A minibinder against an excinuclease ABC subunit C domain protein

The surface this binder covers is made of strands, short stretches of helix and loops near both ends of the target chain, and it mixes aromatic, aliphatic and charged side chains. The target is an excinuclease ABC C subunit domain protein from Bacteroidota.

Target sequence: MECFVYIIYSEKLDQFYKGQTQNIQKRIERHNAGSEKATKAGCPWRFIWSGQKDSRSEALLLENKLKNLSRKRLIQFMLKYSEGFATQNELLFIQKLS

Starting binder, 91 residues: QEEEEEEEEELSEAARARLIALLLGNYDSNVRAILEEHYRSKRGGSSAFAKFVMASPEKRKYFPGLSRSTIKRIGFKYWIQNHVAPALAAQ

Backbone model:
């Protein structure tokens, strides 16, 4: 069963949030509905980057790695795996933050 | 638990340029038609897309020299770019 790791960004907080899910669209919609305590303060959240894993355990390992990266290293990670950007606009946005 | 990592054949200059275009989401009409066929009724599932392509010699001919892993990446890019990102932008 396919699982996804995703990265979203809050302009309000100037912060990234990393998560995993089996359905990216529904999960991010829940964040932006204010339904998640951990992310409520940062609404609205912008979908930046995602990666696909073939198992939940692999997705959880990647999620944990991304949560342990500094902001600089997280940006470098996304630019290295640039096929994961949601659109070209998000790639350009992240390039300007580097 | 290691996934099979198929080695891709060495690609010609033209084939490499085409691969780069596909990974950036620039699809020719044949590849786009195959992506649209699979994803019309599916919600994600790039492993399923790769299987869909690899099970058909007719479809595989439009992905010459590309590994299953690379075909998965192409399908995932299409799904994100054409379904997930637009849906979230409409919020």
């Amino acid at each position: 069963m396919e699982c996804f790791v995703y990265i979203i960004y809050s302009e309000k907080l100037d912060q990234f949030y990393k998560g995993q899910t089996q359905n990216i669209q529904k999960r991010i919609e829940r964040h932006n509905a204010g339904s998640e305590k951990a992310t409520k303060a940062g609404c609205p959240w912008r979908f930046i980057w995602s990666g696909q894993k073939d198992s939940r355990s692999e997705a959880l390992l990647l999620e944990n790695k991304l949560k342990n990266l500094s902001r600089k290293r997280l940006i470098q990670f996304m630019l290295k795996y640039s096929e994961g950007f949601a659109t070209q606009n998000e790639l350009l946005f992240i390039q300007k933050l580097s | 638990q290691e996934e099979e990592e198929e080695e891709e054949e060495e690609l010609s200059e033209a084939a490499r340029a085409r691969l780069i275009a596909l990974l950036l989401g620039n699809y020719d009409s044949n590849v786009r038609a195959i992506l649209e066929e699979h994803y019309r009724s599916k919600r994600g599932g790039s492993s399923a897309f790769a299987k869909f392509v690899m099970a058909s010699p007719e479809k595989r001919k439009y992905f010459p020299g590309l590994s299953r892993s690379t075909i998965k990446r192409i399908g995932f890019k299409y799904w994100i770019q054409n379904h997930v990102a637009p849906a979230l932008a409409a919020q």

All structures and binding effects here come from computation, and none is measured. Each trial mutates the parent, meaning the best binder so far, and is compared with it.

Trial 1. S46→P changes the binder's fourth helix. The starting design has no reliable pose, so S46 has no contacts to assign. Applied to this binder, the mutation is predicted to benefit binding, and it is kept. P46 only grazes target E2, which explains little. Proline restricts the backbone and may steady the start of this helix.

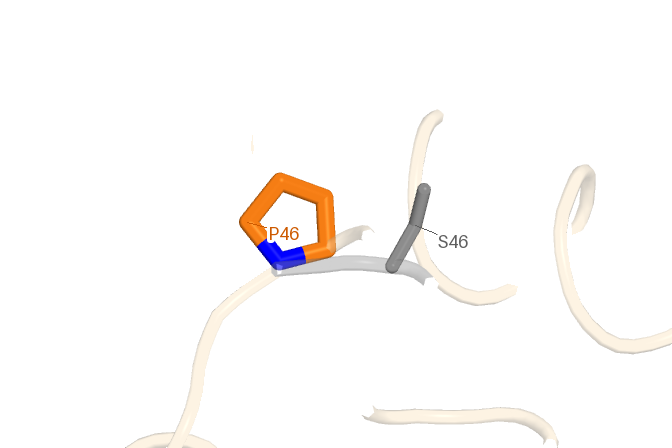
S46→P with the old binder laid onto the new pose, the old side chain gray and the new one orange; target residues, blue in close-ups, are too distant to appear. Throughout, dashed lines are the polar contacts of just the one model drawn; the text follows the consensus of the predictions, so the two can differ.

Trial 2. Y27→L/K72→R pairs a loop residue lacking steady target contact with a sixth-helix lysine that lies against target Q52 and forms a salt bridge with D54. Once both are introduced, the design becomes a much tighter binder in the model, and the new parent. R72 keeps the lysine's partners, and L27 has none. The pose shifts, bringing binder P46 onto target F4 and taking binder L24 off target S82. That repositioning may supply the gain, but neither mutation can be credited alone.

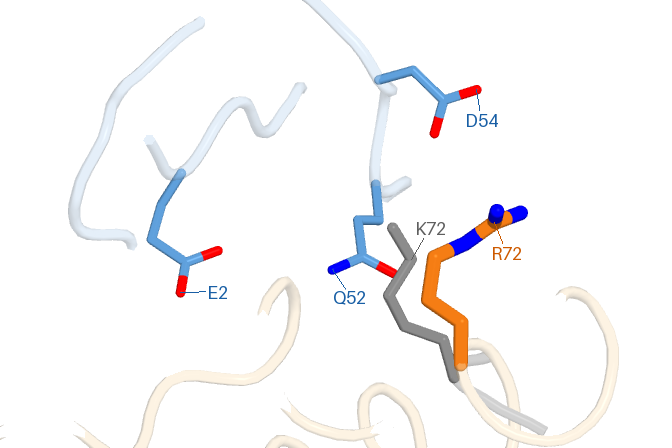
K72→R beside target E2, Q52 and D54.

Trial 3. I80→D/L88→I alters two sixth-helix residues: I80 rests on target F47 and A86, and L88 on Q25, I28 and F47. The variant behaves as a severely compromised binder in the prediction and is dropped. No dependable pose remains. Burying aspartate against nonpolar groups is probably costly, and isoleucine's branching may also fit poorly.

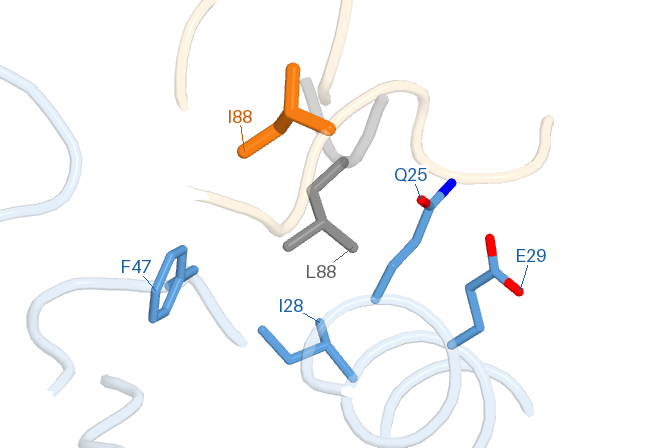
L88→I with target Q25, I28, E29 and F47.

Trial 4. E6→Q/R73→H replaces a first-helix glutamate with no steady target contact and a sixth-helix arginine salt-bridged to target E83. If these mutations were made, binding would probably be weaker, so the parent stays. Neither new residue holds a contact, and binder P46 leaves target E2. Histidine is shorter and mostly uncharged, making the lost bridge a plausible cause, though it is not isolated.

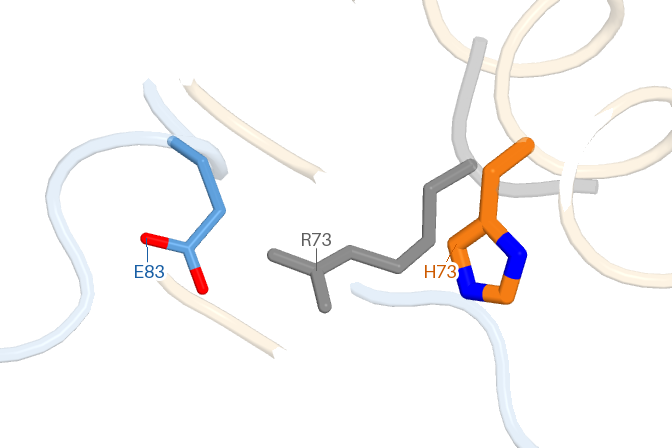
R73→H near target E83.

Trial 5. I80→Y puts an aromatic ring where isoleucine meets target F47 and A86. The computation places it far below the parent, and it is discarded. The binder no longer docks convincingly. This single mutation suggests that the site suits a compact nonpolar side chain and cannot accommodate tyrosine's bulk or hydroxyl.

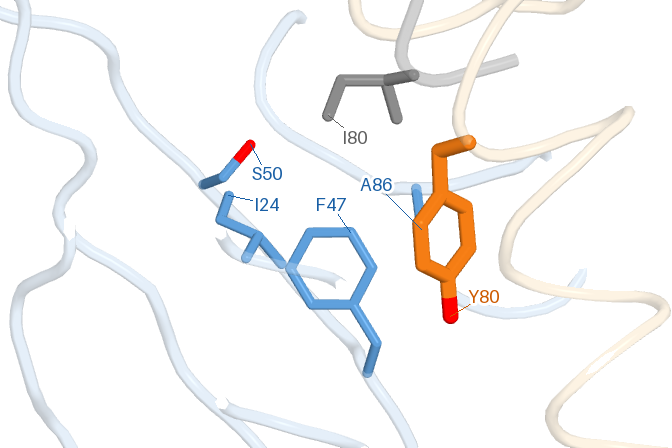
I80→Y among target I24, F47, S50 and A86.

Trial 6. N26→E/L88→A changes a loop residue without a steady target partner and the leucine touching target Q25, I28 and F47. The pair is predicted to be highly detrimental and is not kept. The pose becomes uncertain. Alanine is probably too short to fill leucine's space, although the loop mutation could contribute.

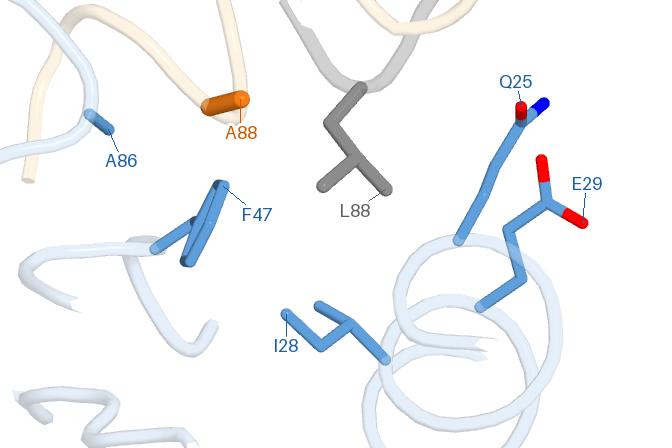
L88→A laid onto the earlier pose, with target Q25, I28, E29, F47 and A86.

Trial 7. G45→Y/V84→T replaces a loop glycine that brushes target E2 and a sixth-helix valine nestled against I24, Q25 and F47. With both in place, modelled binding becomes much weaker, and the parent stands. No trustworthy pose emerges. Threonine brings a hydroxyl to a largely nonpolar patch, while tyrosine may crowd the loop or restrict its turn.

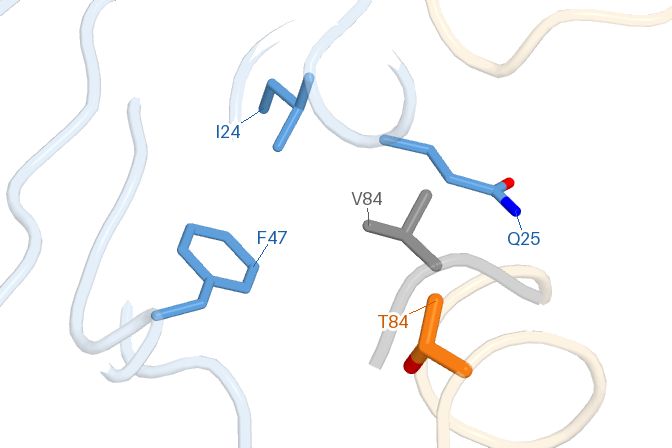
V84→T facing target I24, Q25 and F47.

Trial 8. K77→V/I80→E changes a sixth-helix lysine that hydrogen-bonds to the backbone of target E83 and F85, plus the isoleucine on F47 and A86. This variant is predicted to be a far poorer binder and is set aside. Its placement is unresolved. Valine's side chain cannot donate those hydrogen bonds, and glutamate brings charge to a greasy site. Either could be damaging.

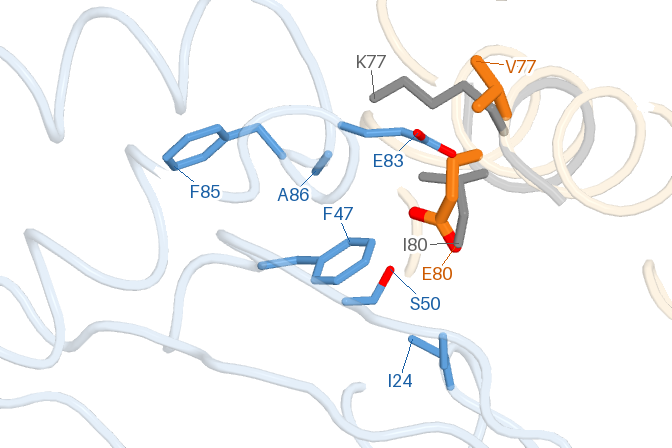
K77→V/I80→E laid onto the earlier pose, with target I24, F47, S50, E83, F85 and A86.

Trial 9. V84→I/A85→V enlarges two neighbors in the sixth helix. V84 contacts target I24, Q25 and F47, while A85 just reaches A86 and T87. With these mutations, binding would probably improve, and both pass into the parent. I84 retains only F47, but V85 now presses against F47, A86 and T87. Fuller nonpolar coverage around target F47 is the likely benefit.

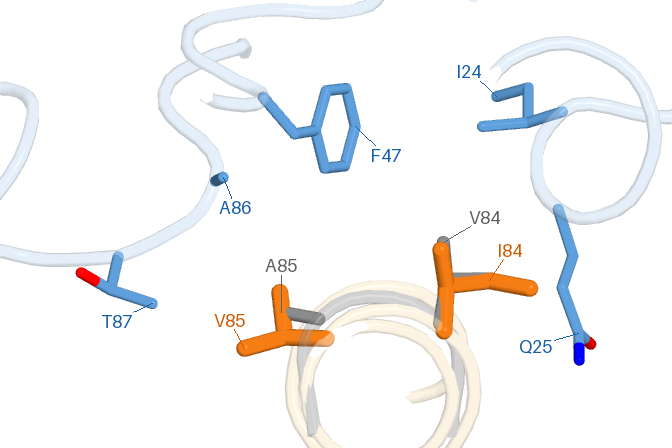
V84→I/A85→V with target I24, Q25, F47, A86 and T87.

Trial 10. E4→D/E36→D shortens glutamates in the first and third helices, neither in steady contact with the target. The model puts the pair far below the parent, which is retained. In a shifted pose, D4 gains a salt bridge to target K65 and a backbone hydrogen bond to Y81, while D36 has no partner. Binder P46 loses target F4, and binder R73 loses target E83, now approached by binder E8 and R16. Aspartate favors helices less than glutamate does, so altered binder structure may underlie this apparently poor exchange.

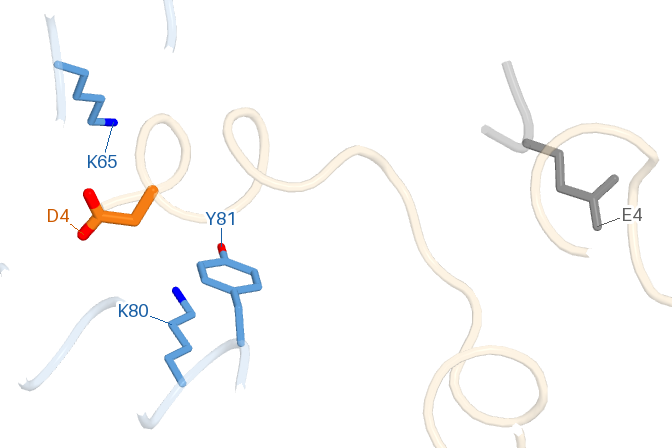
E4→D with the old binder laid onto the new pose, near target K65, K80 and Y81.

Trial 11. R73→Y/F76→T replaces the arginine paired with target E83 and a sixth-helix phenylalanine lying across F4, S50, G51 and Q52. Together they are predicted to harm binding greatly and are rejected. Y73 touches E83 without a salt bridge, and T76 offers only a hydrogen bond to Q52. Binder E13 also nears the like-charged target E83. Losing both charge pairing and broad ring contact probably explains the drop.

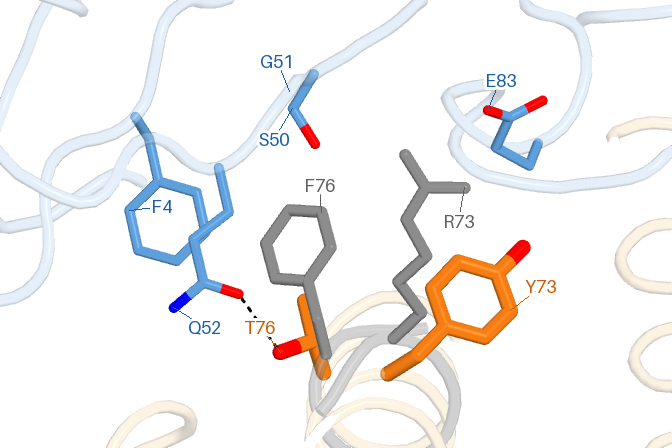
R73→Y/F76→T with target F4, S50, G51, Q52 and E83.

Trial 12. N26→P alters a loop position with no steady target contact. Once it is introduced, the design is expected to bind much more weakly, so asparagine stays. P26 has no partner either. Elsewhere some polar contacts form, while binder R73 stops packing on target E83 and binder Q91 loses its hydrogen bond to target E29. The contacts give no clear explanation; the loop's shape may depend on asparagine.

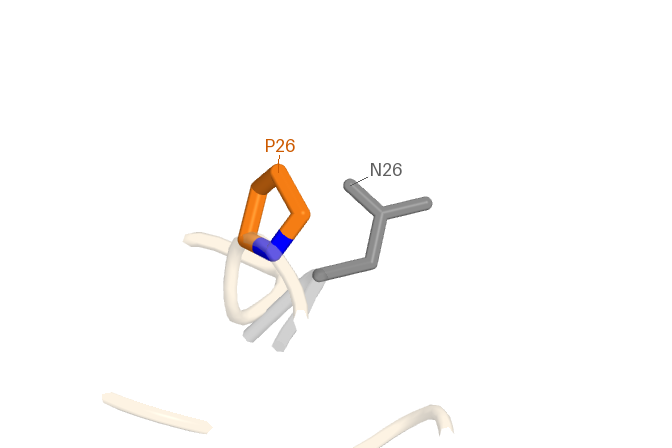
N26→P, with no target residue near enough to draw.

Trial 13. N30→P/W79→Y changes a third-helix residue with no steady target partner and a sixth-helix tryptophan resting on target F4. The variant is modelled as a weaker binder and is not adopted. P30 makes no lasting contact, and Y79 only skims F4. The smaller ring may cover F4 less well, though proline could also disturb its helix.

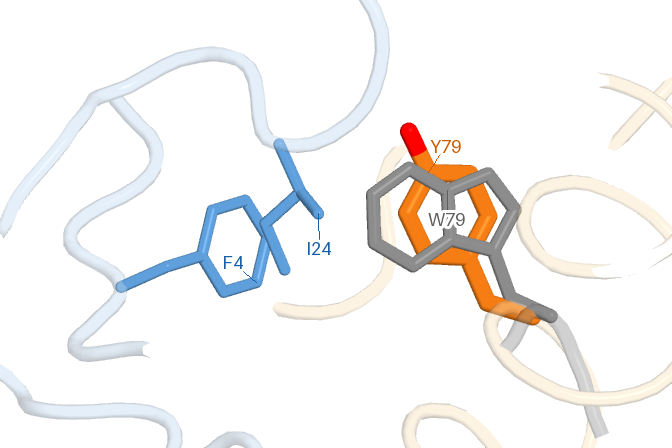
W79→Y near target F4 and I24.

Trial 14. G75→A/I84→V changes a sixth-helix glycine lacking steady target contact and the isoleucine against target F47. Were both made, binding would probably suffer, so neither is kept. A75 has no partner, and V84 touches Q25 and F47. Binder W79 leaves target F4 and binder P46 leaves target E2, although hydrogen bonds form nearby. This is consistent with a preference for isoleucine at 84, but the added methyl at 75 could equally be responsible.

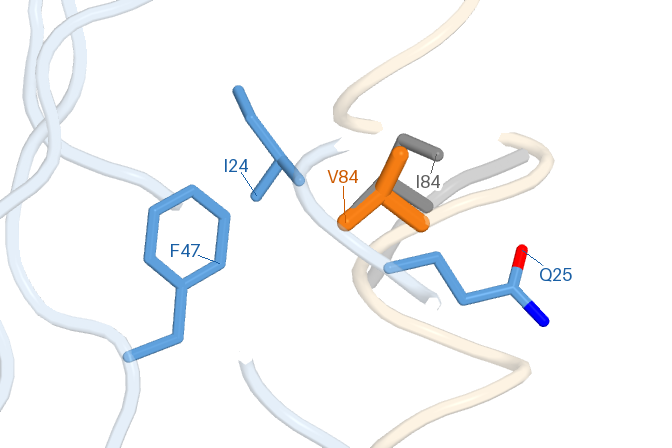
I84→V with target I24, Q25 and F47.

Trial 15. F76→H/W79→Y changes both rings on target F4, of which F76 also spans S50, G51 and Q52. The prediction ranks the pair below the parent, which carries on. H76 keeps those partners and adds a hydrogen bond to S50, and Y79 still touches F4. The contacts alone do not explain the decline; smaller, more polar rings may pack less favorably.

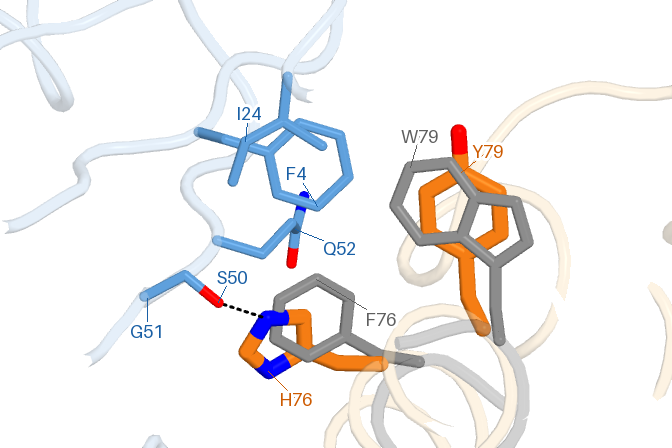
F76→H/W79→Y with target F4, I24, S50, G51 and Q52.

Trial 16. K51→R/F76→H combines a fourth-helix lysine that has no steady target contact with the phenylalanine spanning target F4 and S50 to Q52. Applied to the parent, the pair is predicted to be strongly detrimental and is discarded. The pose moves, H76 retains only F4, and R51 finds no partner. Binder R73 also stops packing on target E83. Reduced strand coverage may contribute.

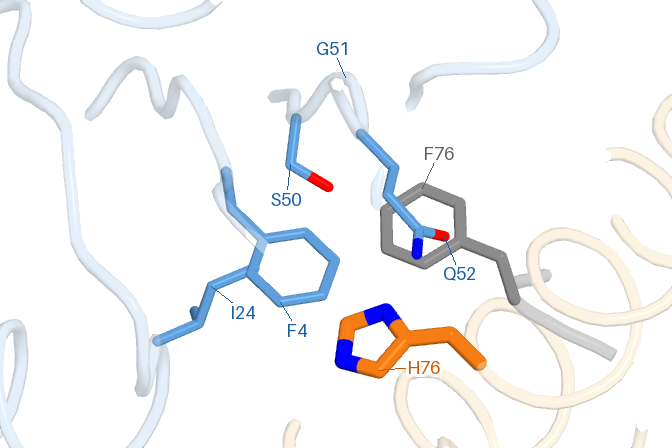
F76→H with target F4, I24, S50, G51 and Q52.

Trial 17. F76→H alone replaces the ring covering target F4, S50, G51 and Q52. With it, the design becomes a weaker binder by computation, so phenylalanine remains. H76 touches only F4 in a shifted pose. Binder P46 and S47 lose contacts near the target's N-terminus, while binder E8 reaches target F77 and Y81. Phenylalanine's larger, less polar ring appears to suit these strands better.

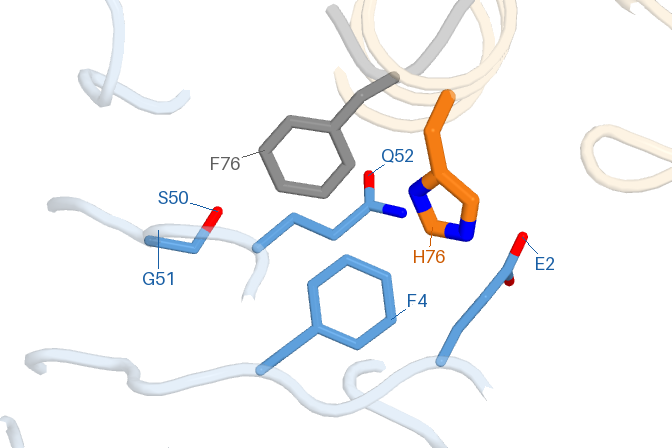
F76→H with target E2, F4, S50, G51 and Q52.

Trial 18. K51→R alone exchanges positive side chains at a position without steady target contact. The variant is predicted to bind about as well as the parent, which is kept. R51 has no partner either, which fits the neutral result. Neither this mutation nor F76→H alone reproduces the large drop in trial 16, and the contacts do not settle why the pair fares worse.

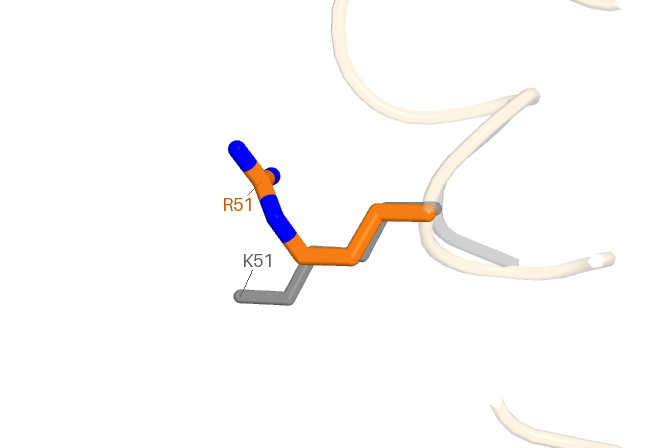
K51→R, with no target residue close enough to show.

The best design overall comes from trial 9 and carries Y27→L/S46→P/K72→R/V84→I/A85→V. Its modelled interface is confident, and its predicted binding is far better than that of the starting design.

Final binder: QEEEEEEEEELSEAARARLIALLLGNLDSNVRAILEEHYRSKRGGPSAFAKFVMASPEKRKYFPGLSRSTIRRIGFKYWIQNHIVPALAAQ

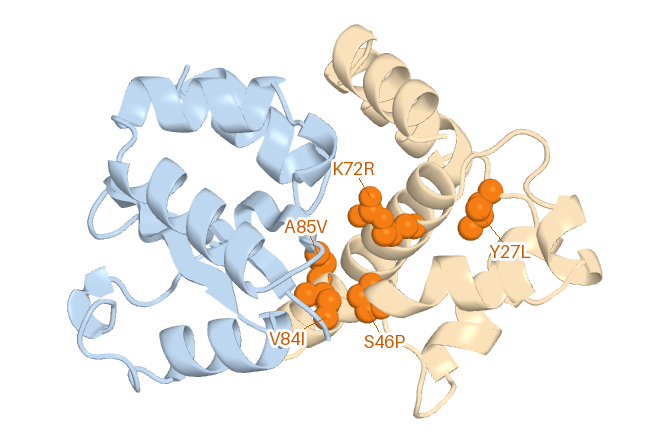
The final complex, with the target pale blue, the binder pale orange and side chains that differ from the start as orange spheres.

The predictions favor a binder whose sixth helix covers two aromatic residues of the target. Around target F47, they favor aliphatic side chains: binder I80, I84, V85 and L88, with L88 also reaching target Q25 and I28. Around target F4, they favor the large rings of binder F76 and W79, with P46 alongside. Evidence is most direct for I80 and F76, where single mutations were tried.

Polar contacts border this core. Binder R73 supplies positive charge to target E83, binder K77 donates hydrogen bonds to the backbone of target E83 and F85, and binder S47 and Q91 hydrogen-bond to target E2 and E29. R72 arrives in a favorable pair but is not among the final steady contacts.

The predictions argue against charge or tyrosine at binder position 80, histidine at 76, and proline at 26 despite that residue's lack of target contact. On the less certain evidence of paired mutations, they also disfavor shrinking W79 or L88, making position 84 polar, and removing the charge at 73 or 77.